Researcher: An exposed methionine sits on the strands of our target, a YchJ-like middle NTF2-like domain-containing protein from Bacteroidota.

The target sequence is: MNCNCGSNNPYGTCCMPFIEGHHQAPTAESLMRSRYTAFTLANIDYLMKTHHVSTRPIKDKLEILNWAKSVQWMGLTILNTQKGKAHDKDGIVEFKALYIENGTLQAIHEKSLFRNEKGIWYYVSGQHY

The starting 70-residue minibinder is: MTFEERSLAAARGMTNDELVAAIARLVRALGRLRAAGDDQELFAKTHEAVRVYGDVAIDRGLFADLKRGQ

Here is the predicted structure of the unmutated complex.
């Protein structure tokens, strides 16, 4: 089974080790891919855990879960990265995600900011296009 | 040619109006296949076609037209 993140690798050797807590995602891009996959799996705990505490949407946890379960995910495309390597302290991942919501095709096009704190990458915020 | 390559060629050969209409039809077909749940191969192909056509439409700047055509 290929991973939902679009890497063309099996889920078990791509995003699963990060989502199941066996390993930390080593780069901003790998965290982005794992968070997308977690959305497709409606794994809200992983989404909260990997969202930086300063911006973590605790109050919206149930709404985010219900939204993730309500859409049909159509794919992720990583468009660009700036920094976000294993030894960087921050990074930007620009991506496009397609999904169907209420019978209409939708797109997210976002530059997402990531931060590395003590070797752990976190999603911080996004700028939409 | 793979199904993805055929889909991309087909999408690129469409006018903007044709592409928007085709996406709307594919999204409706995907919904019917999901509800029926009895043809996993066609579901997977339809899913891929929506993704490929959607990417082409977004690259052409047709996002607003996609929302209106569905």
């Amino acid at each position: 089974m290929n991973c939902n993140c679009g890497s063309n690798n099996p889920y078990g050797t791509c995003c699963m080790p990060f989502i199941e807590g066996h390993h930390q995602a080593p780069t901003a891009e790998s965290l982005m891919r794992s968070r997308y996959t977690a959305f497709t799996l409606a794994n809200i705990d992983y989404l909260m855990k990997t969202h930086h505490v300063s911006t973590r949407p605790i109050k919206d946890k149930l709404e985010i879960l219900n939204w993730a379960k309500s859409v049909q995910w159509m794919g992720l495309t990583i468009l660009n990265t700036q920094k976000g390597k294993a030894h960087d302290k921050d990074g930007i991942v620009e991506f496009k995600a397609l999904y169907i919501e209420n019978g209409t095709l939708q797109a997210i096009h976002e530059k997402s900011l990531f931060r590395n704190e003590k070797g752990i990458w976190y999603y911080v915020s996004g700028q939409h296009y | 040619m793979t199904f993805e390559e055929r889909s991309l060629a087909a999408a690129r050969g469409m006018t903007n109006d044709e592409l928007v209409a085709a996406i709307a039809r594919l999204v409706r077909a995907l919904g019917r296949l999901r509800a029926a749940g009895d043809d996993q191969e066609l579901f997977a192909k339809t899913h891929e076609a929506v993704r490929v056509y959607g990417d082409v439409a977004i690259d052409r700047g047709l996002f607003a037209d996609l929302k209106r055509g569905q």

How do they meet?

Modeller: All structures and binding outcomes here are computed predictions, not measurements. That methionine, Met74, lies against the binder's second and third helices, while the fourth helix rests on target Gln106 and Ala107. Each mutant is compared with its parent, the best design so far.

Researcher: Binder Val27, in helix 2, rests against target Ile100 and Gly103. Is the V27S mutant predicted to bind more tightly than the parent?

Modeller: No, far less tightly. No reliable bound arrangement emerges. Serine is smaller and polar, so it probably covers this nonpolar patch poorly.

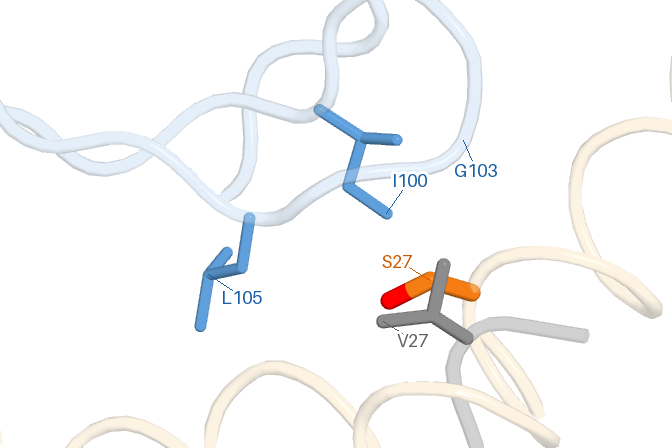
V27S is shown with the old side chain gray, the new one orange, and target Ile100, Gly103 and Leu105 blue. Only one of the repeated predictions is pictured each time, with dashes for its possible hydrogen bonds; a bond that most other predictions lack is treated as absent in the text.

Researcher: Binder Lys67, in helix 4, grazes target Thr104 and Gln106. Does K67R weaken or strengthen the grip?

Modeller: Neither, the predicted grip is essentially unchanged. Arginine finds no lasting contact, suggesting that this peripheral position contributes little. The parent stays.

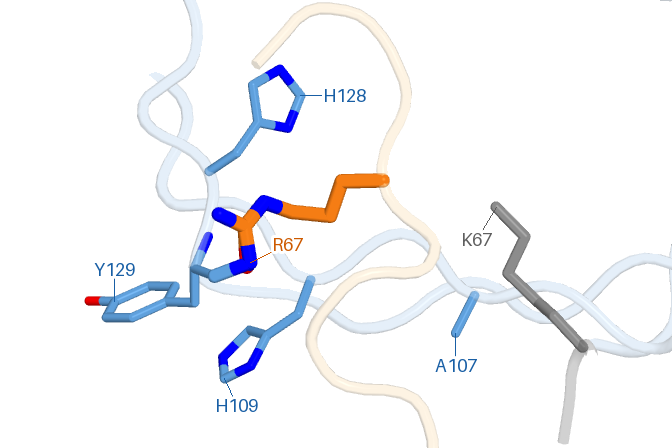
K67R is shown with target Ala107, His109, His128 and Tyr129, the old binder overlaid on the new pose.

Researcher: Binder Arg51, in helix 3, leans on target Met74. What is the expected outcome of R51M?

Modeller: Probably diminished binding. The binder's placement becomes uncertain. Methionine could also offer nonpolar packing, so the old contact alone doesn't explain the loss.

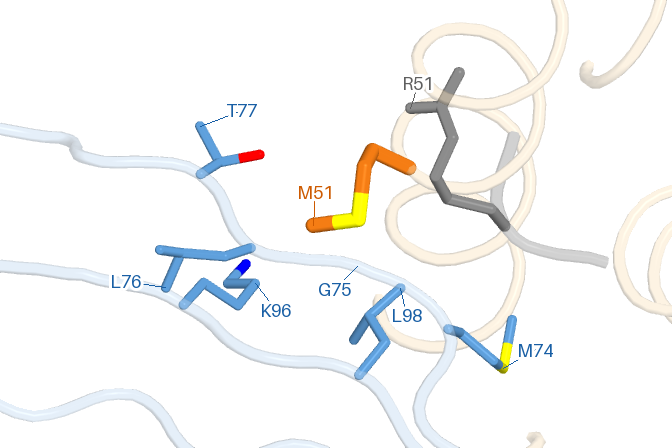
R51M is shown with target Met74, Gly75, Thr77 and Leu98.

Researcher: Binder Asp59, in helix 3, forms a salt bridge with target Lys96. Does D59E help, hurt, or come out neutral?

Modeller: Neutral, by prediction, so it isn't kept. Glutamate holds no steady contact and the binder shifts, its Phe63 gaining target Leu105 and its Gln70 leaving target Thr104. That salt bridge seems dispensable.

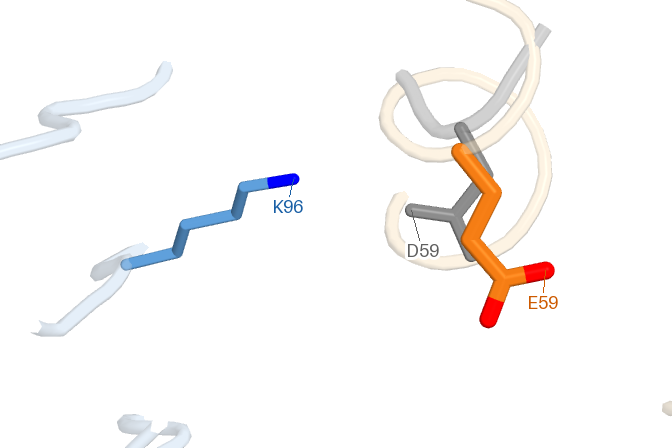
D59E is shown with target Lys96.

Researcher: Back at binder Val27, over target Ile100 and Gly103, what does V27N do to the interaction?

Modeller: It greatly loosens the predicted interaction, leaving no trustworthy pose. Asparagine is nearer valine's size than serine is, so polarity is the likely shared problem.

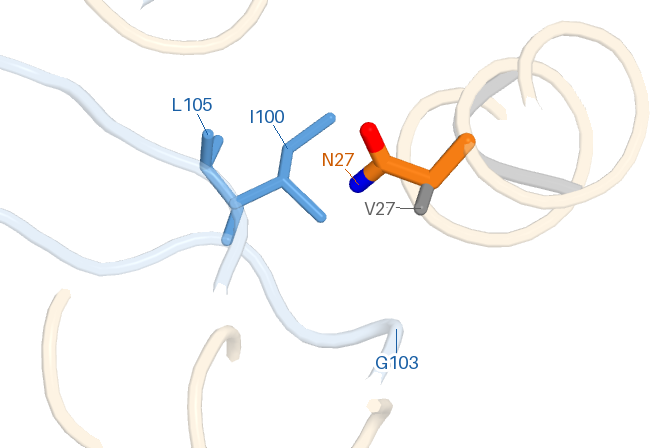
V27N is overlaid on the parent's pose beside target Ile100, Gly103 and Leu105.

Researcher: Binder Ile23, in helix 2, touches target Leu105. Does the I23K mutant bind more tightly than the parent?

Modeller: No, it is predicted to bind less tightly, and its position on the target is unclear. A charged side chain probably makes a poor neighbour for leucine.

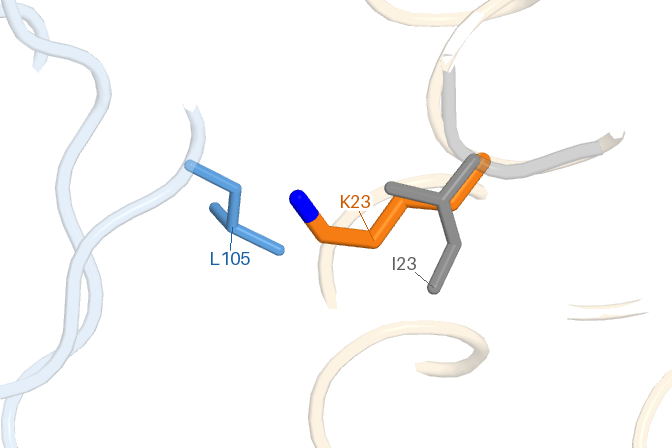
I23K is overlaid on the parent's pose beside target Leu105.

Researcher: Does I23M, at that same contact with target Leu105, weaken or strengthen the grip?

Modeller: It weakens the modelled grip, again without a dependable pose. Methionine is nonpolar, so isoleucine's compact, branched shape may matter too, and both replacements lack it.

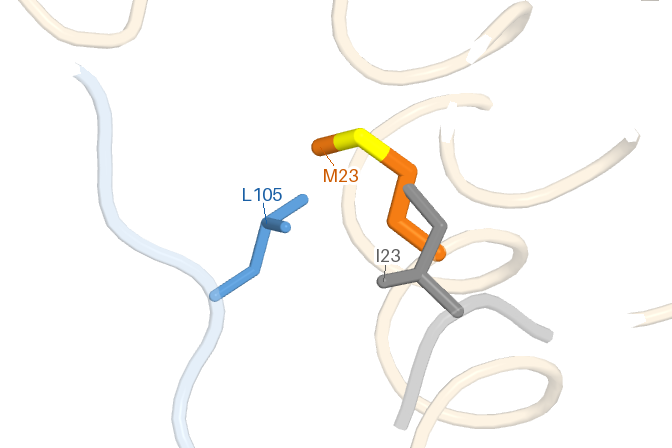
I23M is shown with target Leu105.

Researcher: Binder His47, in helix 3, hydrogen-bonds to the backbone of target Trp73 and lies against Met74. What should we expect from H47W?

Modeller: Probably unchanged binding, so the parent stays. Tryptophan keeps the Met74 contact without the hydrogen bond, and binder Lys67 settles against target Gln106. The larger ring may compensate, or the bond may be worth little.

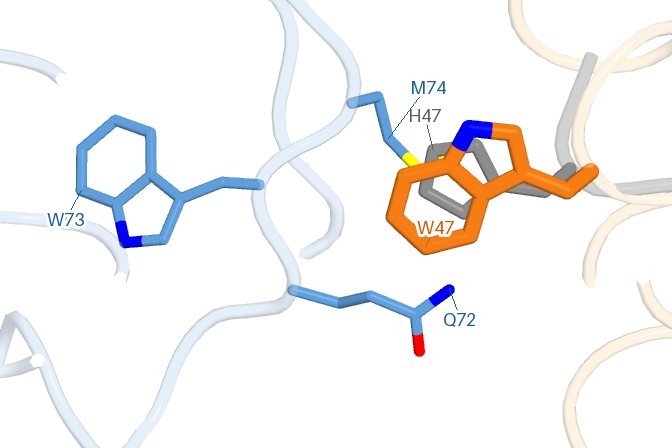
H47W is shown with target Gln72, Trp73 and Met74.

Researcher: Binder Asp55, in helix 3, brushes target Thr77, Lys96 and Leu98, while binder Lys67 skims Thr104 and Gln106. How do you rate D55E with K67R?

Modeller: Neutral in the prediction, and neither is kept. Glu55 hydrogen-bonds to target Thr77 and Arg67 meets target Gln106, while binder Gln70 loses target Thr104. The new polar contacts may do little more than replace contacts with water.

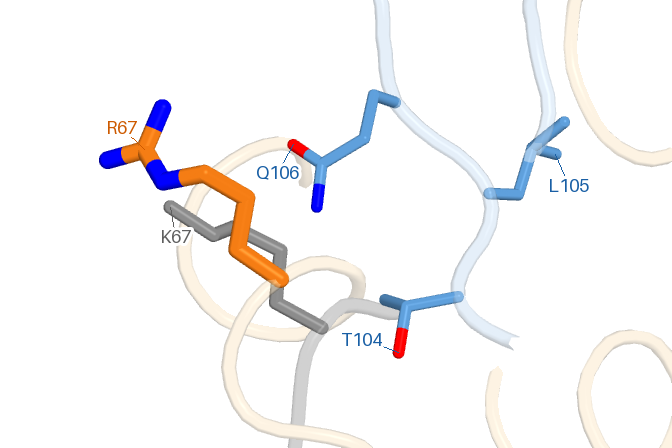
K67R is shown with target Thr104, Leu105 and Gln106.

Researcher: Binder Leu30, in helix 2, contacts target Gln72 and Met74, and binder Asp55 has only those glancing contacts. What does L30M with D55L do?

Modeller: Nothing notable; the predicted interaction holds and the parent stays. Met30 retains only target Met74, while Leu55 reaches target Leu98. A loss and a gain could cancel, or both could be minor.

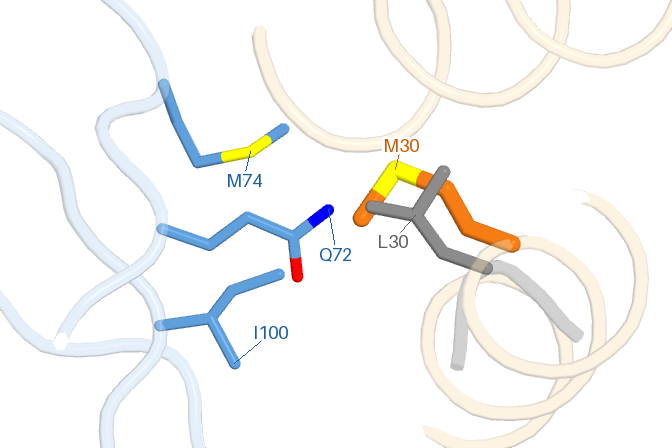
L30M is shown with target Gln72, Met74 and Ile100.

Researcher: Binder Phe43, in helix 3, only just reaches target Gln72. Does the F43Y mutant bind more tightly than the parent?

Modeller: Yes, more tightly in the prediction, and it becomes the parent. Tyr43 hydrogen-bonds to Gln72, although binder Arg51 comes away from target Met74. The added hydroxyl probably turns a near miss into a useful polar contact while preserving the ring.

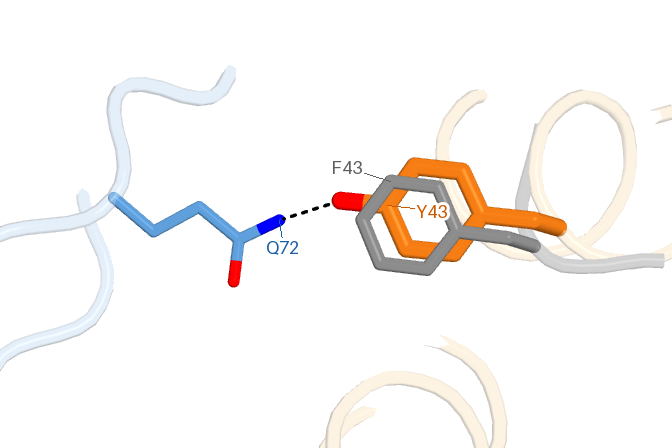
F43Y is shown with target Gln72.

Researcher: Binder Val50, in helix 3, nestles against target Met74 and Leu105. Does V50Y weaken or strengthen the grip?

Modeller: It sharply weakens the predicted grip, and no convincing complex forms. Tyrosine is probably too bulky for the space that valine fills.

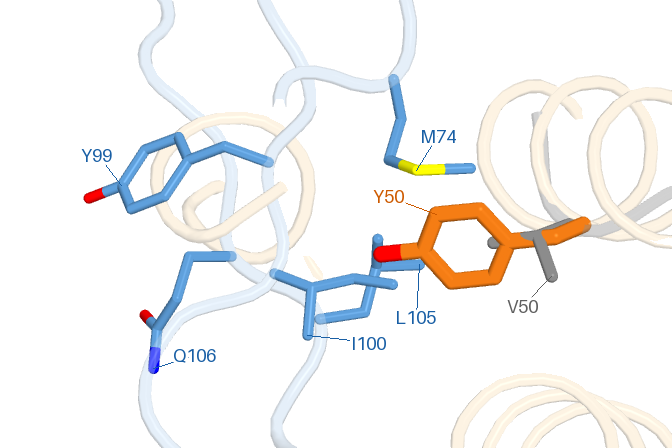
V50Y is overlaid on the parent's pose near target Met74, Ile100 and Leu105.

Researcher: Binder Val27 covers target Ile100 and Gly103, and binder Phe63, in helix 4, covers Gln106 and Ala107. What is expected of V27M with F63Y?

Modeller: Probably diminished binding. Met27 touches target Ile100, Thr104 and Leu105, while Tyr63 lies against target Gln106 and hydrogen-bonds to it. Binder Arg51 gains target Met74 and Gly75, and binder Asp55 pairs with target Lys96, but binder Ile23 and Val50 both lose Leu105. That lost packing may outweigh the gains, though neither change can be blamed alone.

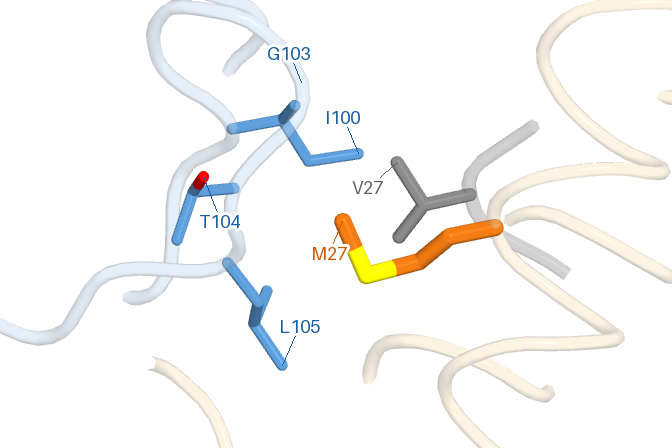
V27M is shown with target Ile100, Gly103, Thr104 and Leu105.

Researcher: Binder Ile58, in helix 3, sits on target Lys96, Leu98 and Ala107. Is I58F helpful, harmful or neutral?

Modeller: It helps predicted binding greatly, and joins F43Y in the parent. Phe58 keeps Lys96 and Ala107 and trades Leu98 for target His109. Binder Arg51 regains target Met74 and binder Asp55 forms a salt bridge with Lys96, while binder Arg34 loses a hydrogen bond to target Gln72. The broad ring probably covers this part of the sheet better than isoleucine does.

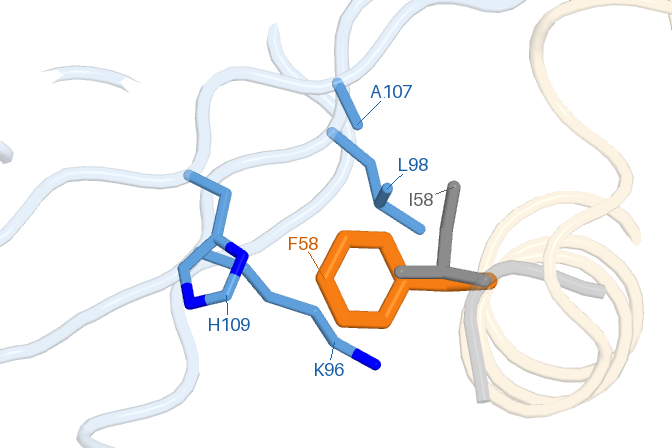
I58F is shown with target Lys96, Leu98, Ala107 and His109.

Researcher: Binder Val50 and Arg51 both touch target Met74, and Val50 also meets Leu105. What does V50M with R51T do to the interaction?

Modeller: It loosens the modelled interaction severely. Met50 keeps both partners, but Thr51 only grazes target Met74 and Leu98. The binder shifts: its Arg34 regains the bond to Gln72, but its Leu30 loses Met74 and its His47 loses the Trp73 backbone bond. Crowding at 50, lost reach at 51, or both could be responsible.

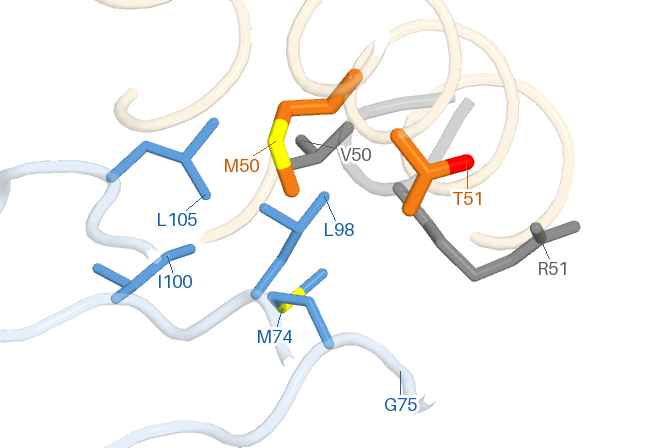
V50M and R51T are shown with target Met74, Leu98 and Leu105.

Researcher: Binder Leu30 now touches target Met74, and binder Phe63 spans Leu98, Leu105, Gln106 and Ala107. Does the mutant with L30Y and F63M bind more tightly than the parent?

Modeller: Yes, it is predicted to, and both changes carry forward. Tyr30 reaches target Gln72, Met74 and Ile100, while Met63 keeps all the old partners except Leu98. Binder Arg34, Leu66 and Lys67 gain target Gln72, Leu105 and Thr104 respectively, though binder Tyr43 loses its hydrogen bond. Tyrosine may add coverage and flexible methionine may let helix 4 settle, but their contributions can't be separated.

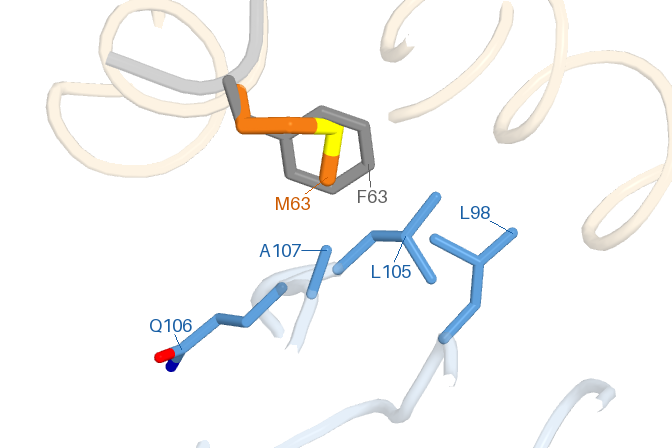
F63M is shown with target Leu98, Leu105, Gln106 and Ala107.

Researcher: Binder Lys67 now rests on target Thr104 and Gln106. Does K67G weaken or strengthen the grip?

Modeller: Neither, the computed grip is about the same, so lysine stays. Glycine scarcely reaches Thr104, and binder Gln70 gains a hydrogen bond to the backbone of target Gly103. As with arginine, the side chain here seems to matter little.

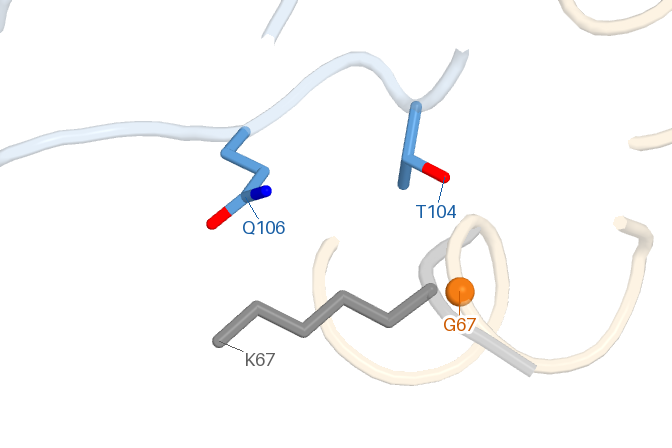
K67G is shown with target Thr104 and Gln106.

Researcher: Which design ranks best overall?

Modeller: The one carrying L30Y, F43Y, I58F and F63M. It is predicted to bind far better than the start, with a confidently modelled interface.

Its sequence is: MTFEERSLAAARGMTNDELVAAIARLVRAYGRLRAAGDDQELYAKTHEAVRVYGDVAFDRGLMADLKRGQ

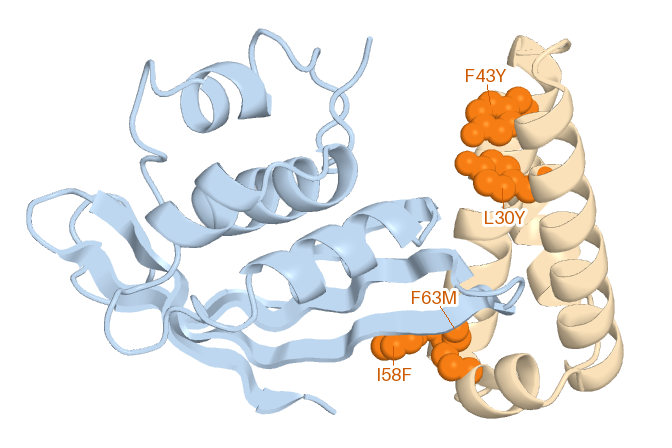
The whole final complex shows the target in pale blue and the binder in pale orange, with side chains that differ from the start as orange spheres.

Researcher: What does this target want from a binder?

Modeller: The predictions favor closely fitted nonpolar packing around target Met74, Ile100 and Leu105, supplied by the binder's branched Ile23, Val27 and Val50. Around that core, they favor phenylalanine at binder position 58, against target Lys96, Ala107 and His109, and arginine retained at binder position 51. Tyrosine at 43 is favored too, although its bond to target Gln72 doesn't persist, and binder Tyr30 and Met63 are supported only as a pair.

The changes at binder positions 47, 55, 59 and 67 make little predicted difference, even when polar contacts come or go, though 55 never changes alone. The predictions argue against small polar residues at 27, long flexible ones at 23, a bulky ring at 50, and methionine at 51.